# Mutating a nanobody against a CGGC domain-containing protein

An arginine near the end of a helix stands out on this target, a CGGC domain-containing protein from Eubacteriales. The starting nanobody meets it with two aspartates. All structures and binding effects here are predicted by computation, and none is measured.

Target sequence: MKIAIVNCLKANGVCTGAACLEAMNRRTKSFAAYEDRDVQLCAFMRCSGCGNMVETDEGMAEKMERLLSMKPDAVHFGKCTEKDGQLCETLRSLKEKLERAGISIVMGTH

Starting nanobody: EVQLVESGGGTVQPGGSLRLSCEVSGTFFIILIMGWDRQAPGKQRELVATINKYGKIKYADSVKGRFAISRDKDKNTVYLEMNNLKPEDTAVYYCDVLFFNKRTRRIRDSWGQGTQVTVSS

Modelled complex:
């Protein structure tokens, strides 16, 4: 099974990704469903920043194209991708397009 | 910049079959996702089926096992084979394409004008 992790650029100043990777490696939290399965992490990415959607930002568009090329079965969005309890606008657009492509979206990594 | 040409709609009896096609033409684009939405009178537009550049397919639950989406490897053409059609499948069917524009380096959508599918006795 192939998966990817998507995090928020705003968290980059303090986030090492360690909690997400630990949860994945130990099959805890949102990764518990994979306990009996081999999992391949094919991408670990941050968004291109607030307001930089795939429709308006070259970097975010390229990130989406590259993510699709890795053929993930599921994409896990970290808690840092939420703003006021809601997925940020940049990643909401990405999420909608990935879902339309048949890729499972899982909110939260830990 | 991209042009979509839809064909294959029409009227059939319940249990009948239709094949929709959508040819995408133009320059400086990479197709990421192709598919079909539909909208029946008085209802919201809904996804029917999609196929991405790498072969992953999604169907709406209401059409699984009856509809088949496919793509021509040599053309930017998507097909929707609709079998065992029911009156509730009556709708305008829209071809939808999500593509990477190589000139602007942005992701864009494009839609067809729609083609009517009517299933009536």
């Amino acid at each position: 099974m192939k998966i990817a992790i998507v995090n928020c650029l705003k968290a980059n100043g303090v986030c090492t990704g360690a909690a997400c990777l630990e949860a994945m490696n130990r099959r805890t939290k949102s990764f518990a469903a994979y306990e009996d399965r081999d999992v391949q992490l094919c991408a670990f990415m941050r968004c291109s920043g607030c307001g930089n959607m795939v429709e308006t930002d070259e970097g975010m568009a390229e990130k989406m194209e590259r993510l699709l090329s890795m053929k993930p079965d599921a994409v896990h969005f970290g808690k840092c991708t939420e703003k006021d309890g809601q997925l940020c606008e940049t990643l909401r657009s990405l999420k909608e397009k990935l879902e339309r492509a048949g890729i499972s979206i899982v909110m939260g990594t830990h | 910049e991209v042009q979509l040409v839809e064909s294959g709609g029409g009227t059939v009896q319940p249990g009948g079959s239709l094949r929709l096609s959508c040819e995408v033409s133009g320059t400086f684009f990479i197709i990421l996702i192709m598919g079909w939405d539909r909208q029946a009178p008085g209802k919201q537009r809904e996804l029917v089926a999609t196929i991405n550049k790498y072969g992953k397919i999604k169907y709406a639950d209401s059409v699984k096992g009856r509809f088949a989406i496919s793509r021509d490897k040599d053309k930017n053409t998507v097909y929707l084979e609709m079998n065992n059609l029911k009156p509730e499948d009556t709708a305008v069917y829209y071809c939808d394409v999500l593509f990477f524009n190589k000139r602007t380096r942005r992701i864009r959508d494009s839609w067809g004008q729609g083609t009517q599918v009517t299933v009536s006795s």

Numbering is sequential along each chain, with no antibody scheme. Residues belong to the binder unless labelled as the target's. Each candidate is made from, and compared with, the current lead, initially the starting nanobody.

## 1. Y54I and F100Y

Y54 in CDR2 hydrogen-bonds to target E65 and lies against target L68, S69 and K71. F100 in CDR3 touches target A61. Here's the deal with this candidate: it is predicted to bind far worse, and is dropped. No reliable pose emerges, so neither mutation can be singled out.

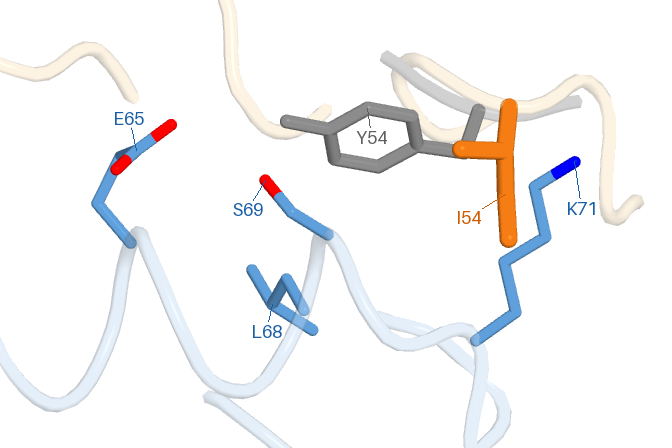
Y54I near target E65, L68, S69 and K71, with the old side chain gray, the new one orange and target residues blue. Each close-up shows one of several predicted models, with close polar atoms joined by dashes; only those that persist from model to model count as bonds in the text.

## 2. Y54F and K58H

Y54 loses its hydroxyl, while K58 in CDR2 starts out bonded to the backbone of target E99 and touching target G102. Predicted annotation: strongly affinity-reducing, and not kept. The pose is again uncertain. Losing two hydrogen bonds may be responsible.

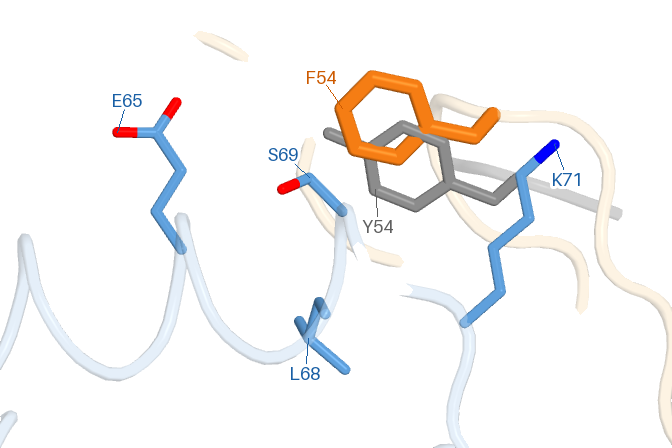
Y54F near target E65, L68, S69 and K71.

## 3. F100L and R105N

F100 touches target A61, and R105 in CDR3 forms salt bridges with target E58 and E62. What this pair does to predicted binding is leave it about the same, so the lead stands. L100 grazes target A61 and N105 rests against target E58. The exposed salt bridges seem dispensable.

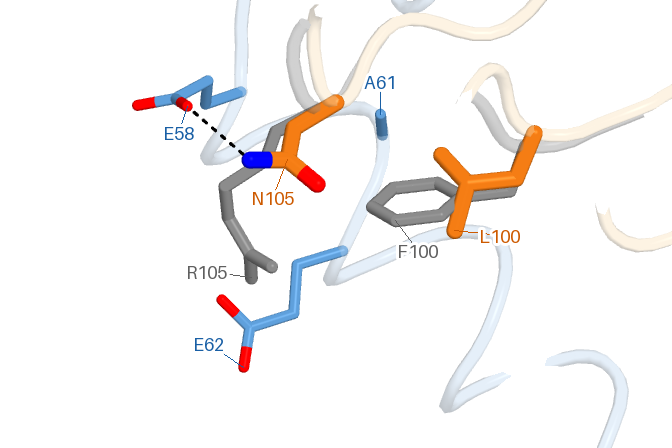
F100L and R105N near target E58, A61 and E62.

## 4. F100L and R106L

F100 sits by target A61. R106 in CDR3 lies along target E55 through E58, bonding to the backbone of target T56. What the pair does, basically, is boost predicted binding, and it becomes the current lead. L100 brushes target E65, and L106 covers the same stretch without the hydrogen bond. Shape may matter more than charge along this acidic stretch.

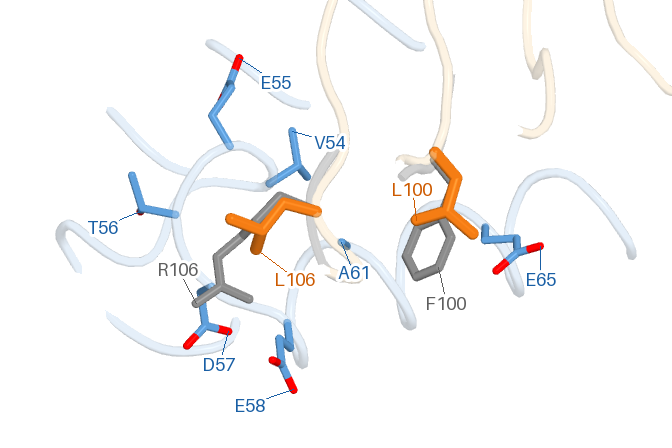
F100L and R106L near target E55 through E58, A61 and E65.

## 5. N52F and Y54S

N52 in CDR2 skims target L68 and A101, and Y54 rests on target L68, S69 and K71. The computed call: far worse, and discarded. There is no dependable pose. Added bulk at 52 or the missing ring at 54 could each unseat CDR2.

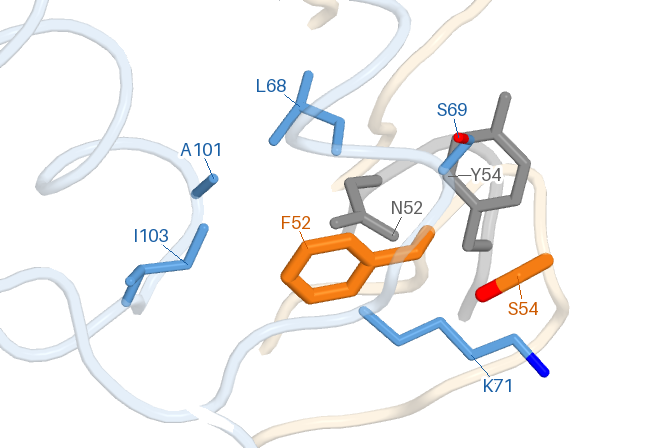
N52F and Y54S near target L68, S69, K71 and A101.

## 6. L100F and I107S

L100 lightly touches target E65. I107 in CDR3 pairs its backbone with target V54 and nestles against target V54, A61 and M64. The deal here is far weaker predicted binding, so the lead is unchanged. No pose is trustworthy. Since the starting design accommodates F100, suspicion falls on serine leaving a hydrophobic patch uncovered.

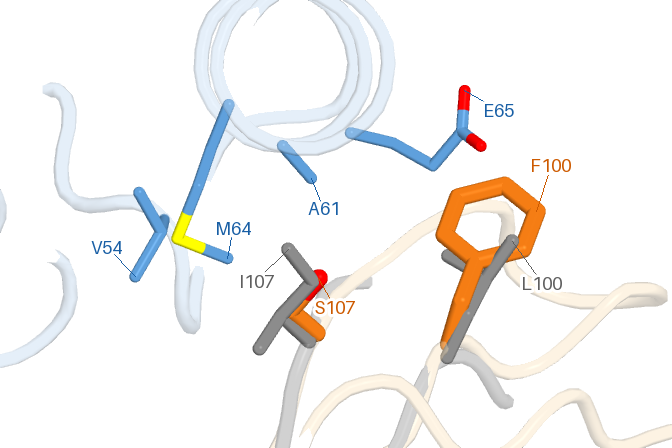
L100F and I107S near target V54, A61, M64 and E65.

## 7. I33G and T104V

I33 in CDR1 contacts target A101, and T104 in CDR3 grazes target E58. Annotation from the model: sharply affinity-reducing, and not kept. V104 still grazes, but G33 has no stable contact. N52 gains a hold on target A101, while T50 and K58 lose their bonds to the target backbone. The side chain at 33 may help seat its neighbors.

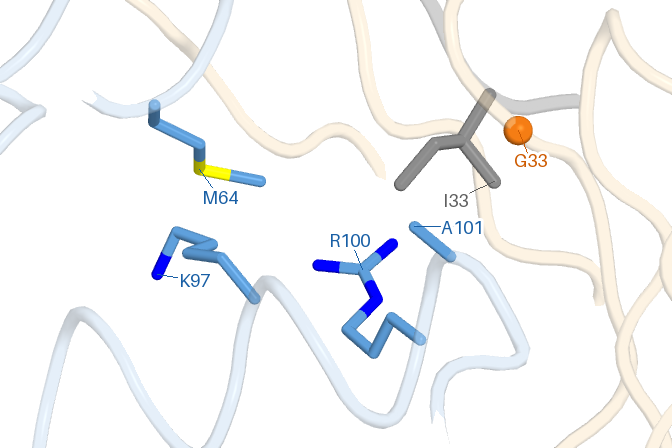
I33G near target M64, K97, R100 and A101.

## 8. K56R and R108H

K56 in CDR2 touches target G102 and I103. R108 in CDR3 touches target E55 and bonds to its backbone. What these mutations do to predicted binding is strengthen it, giving a new lead. H108 keeps the contact without the bond. R56 reaches target D73 in a salt bridge and bonds to the backbone of target P72. Its broad guanidinium group plausibly helps, though the mutations are not separated.

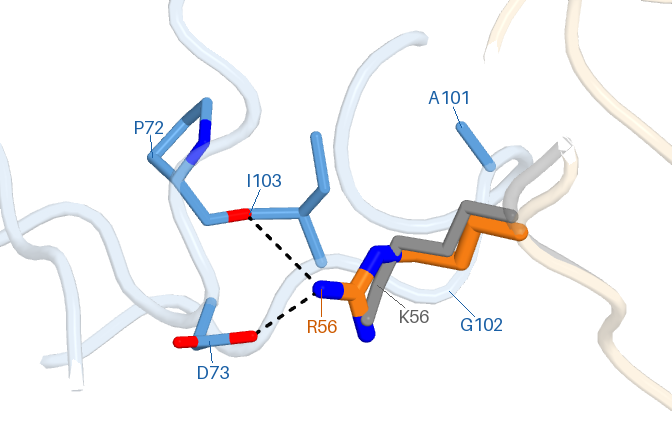
K56R near target P72, D73, A101, G102 and I103.

## 9. L106R and H108Q

L106 covers target E55 through E58, and H108 touches target E55. Basically, this pair reduces predicted binding and is dropped. R106 regains its bond to target T56 but leaves target E58, and Q108 makes no lasting contact. D109 replaces framework D37 in a salt bridge with target R100, so the cost may extend beyond the mutated positions.

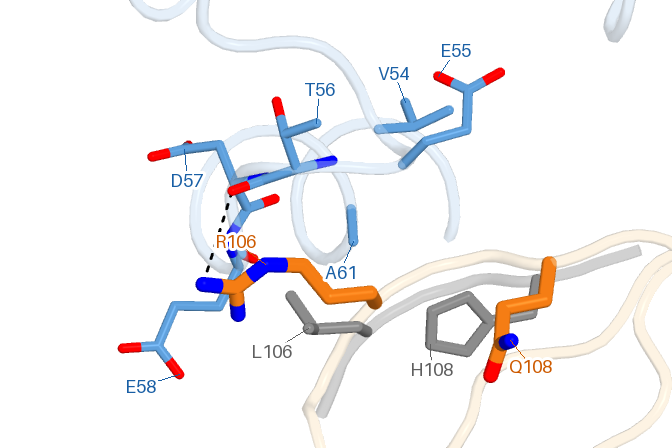
L106R and H108Q near target V54 through E58 and A61.

## 10. T50S and D109F

T50 in CDR2 leans on target R100 and bonds to its backbone. D109 in CDR3 sits near the like-charged target E55. Predicted call: no real difference, and the lead stays. S50 keeps the bond, F109 settles against target R100, and R105 loses its bridge to target E62. A small hydroxyl side chain seems sufficient at 50.

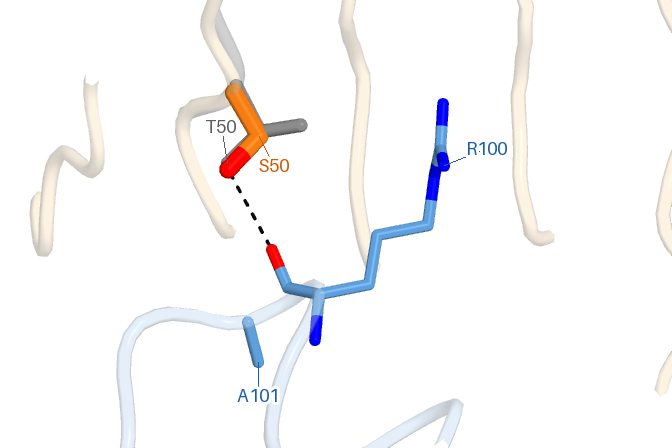
T50S near target R100 and A101.

## 11. L106R and H108R

L106 spans target E55 through E58, with H108 beside target E55. Here's the deal with restoring both arginines: predicted binding is worse, and the lead holds. R106 again bonds to target T56 and loses target E58, while R108 only brushes target E55. Acidic surroundings do not appear to reward positive charge automatically.

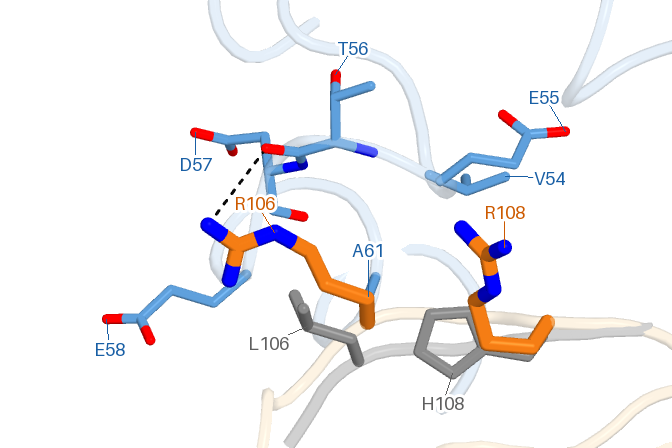
L106R and H108R near target V54 through E58 and A61.

## 12. I33V and K53S

I33 touches target A101, while K53 in CDR2 has no persistent contact in the current lead. Predicted annotation: affinity-enhancing, and this becomes the lead. V33 keeps its contact and S53 makes none. N52 now bonds to the backbone of target A101, and Y54 takes over from R56 in bonding to target P72. The smaller side chains may let CDR2 settle differently.

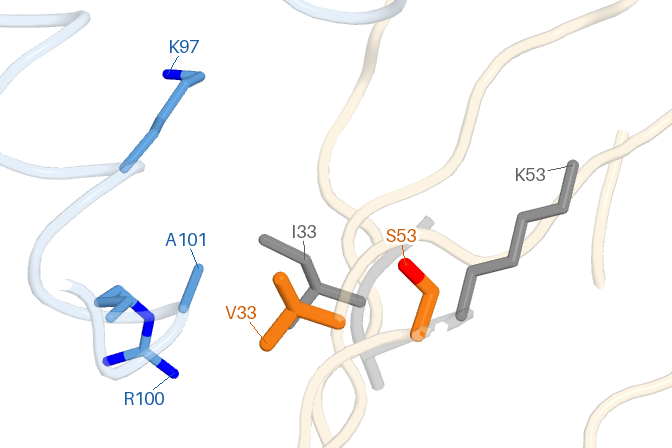
I33V and K53S near target K97, R100 and A101.

## 13. T50I and N52S

T50 and N52 bond to the backbones of target R100 and A101, respectively. What this pair does to modelled binding is weaken it greatly, so it is discarded. I50 shifts onto target A101 and G102, S52 loses contact, and framework D37 and L47 both release target R100. Losing the two polar anchors probably disturbs the fit around that arginine.

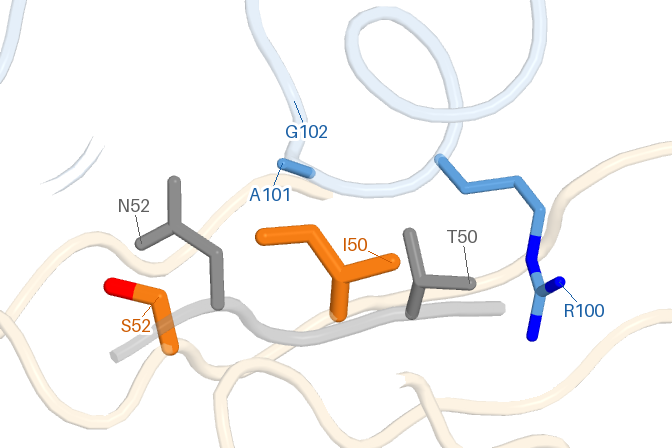
T50I and N52S near target R100, A101 and G102.

## 14. Y54W and L106G

Y54 rests on target L68, K71 and P72, bonding to the last one's backbone. L106 covers target E55 through E58. The pair basically reduces predicted binding and is not kept. W54 retains the packing without the bond, and G106 barely reaches the target. Either loss could outweigh the new contacts made elsewhere in CDR3.

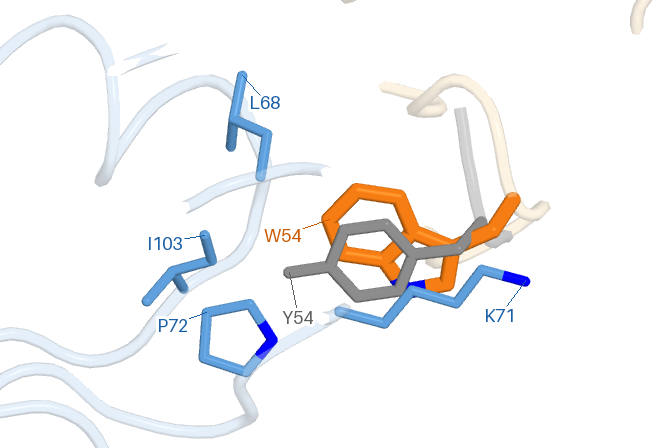
Y54W near target L68, K71, P72 and I103.

## 15. R56H and D96Q

R56 forms a salt bridge with target D73 and bonds to the backbone of target G102. D96 in CDR3 bridges to target R100. The computed call: about the same, leaving the lead in place. H56 and Q96 hydrogen-bond to the same partners, suggesting that neutral polar groups can stand in for these charges.

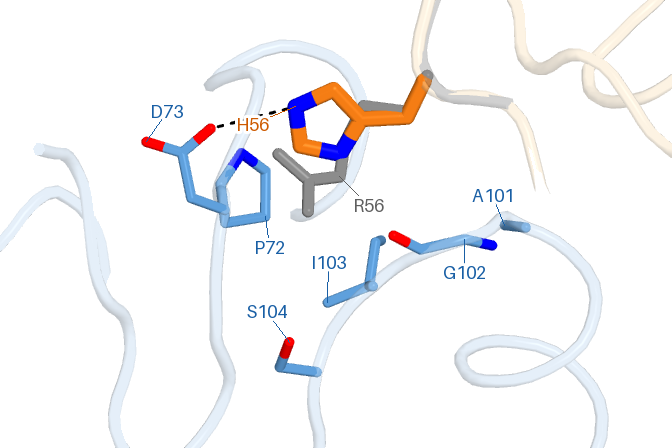
R56H near target P72, D73 and G102.

## 16. T50Y and I107M

T50 bonds to the backbone of target R100, and I107 sits on target V54, A61 and M64. The deal with this candidate is weaker predicted binding, so it is dropped. M107 preserves those contacts and adds target E65. Y50 touches target R100 without the bond, while D37 and L47 lose that arginine and D109 bridges to it. Crowding by the tyrosine is a plausible cause.

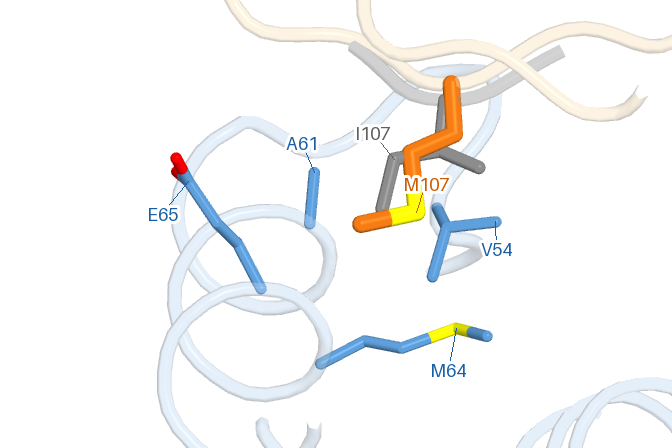
I107M near target V54, A61, M64 and E65.

## 17. L98M and D109E

L98 in CDR3 touches target K97, and D109 lies near target E55. Predicted annotation: essentially affinity-neutral, and the lead stands. M98 extends to target R100, and E109 grazes target K97 and R100. These extra contacts seem to add little.

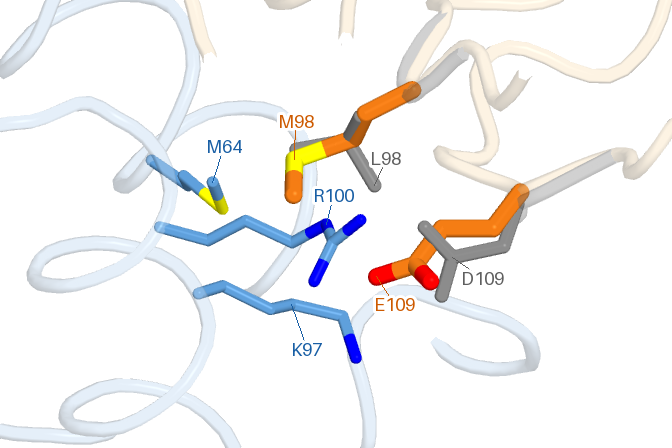
L98M and D109E near target M64, K97 and R100.

## What the target wants

The best design is candidate 12, carrying I33V, K53S, K56R, F100L, R106L and R108H. It has a confidently modelled interface and is predicted to bind far better than the start.

Final nanobody: EVQLVESGGGTVQPGGSLRLSCEVSGTFFIILVMGWDRQAPGKQRELVATINSYGRIKYADSVKGRFAISRDKDKNTVYLEMNNLKPEDTAVYYCDVLFLNKRTRLIHDSWGQGTQVTVSS

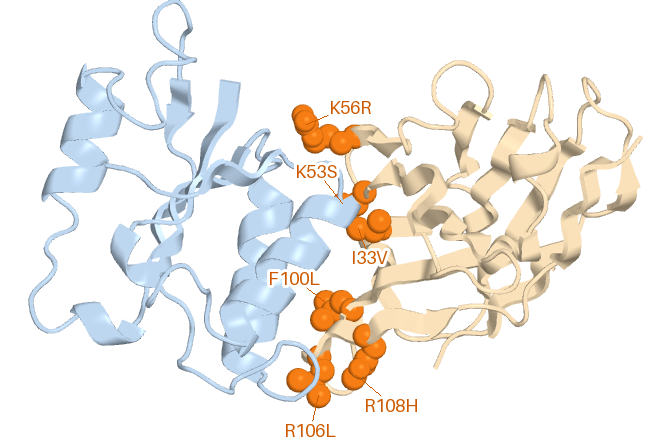
The final complex, with the target pale blue, the binder pale orange and side chains that differ from the start as orange spheres.

Because mutations come in pairs, individual preferences remain inferences. Around target R100 and A101, the predictions favor D37 and L47, a polar partner at 96, a small hydroxyl side chain at 50, asparagine at 52 and a compact hydrophobe at 33. Along the rest of CDR2, they favor tyrosine at 54 against target L68, K71 and P72, a hydrogen-bond donor at 56 for target D73, and K58 at the backbone of target E99.

In CDR3, the predictions favor a hydrophobic side chain at 107 on target V54, A61 and M64, with leucine at 106 and histidine at 108. Positions 105 and 109 appear tolerant. They argue against bulk at 50, replacing Y54, stripping down the side chains at 33, 106 or 107, and choosing arginine at 106 and 108 merely because the neighboring target surface is acidic.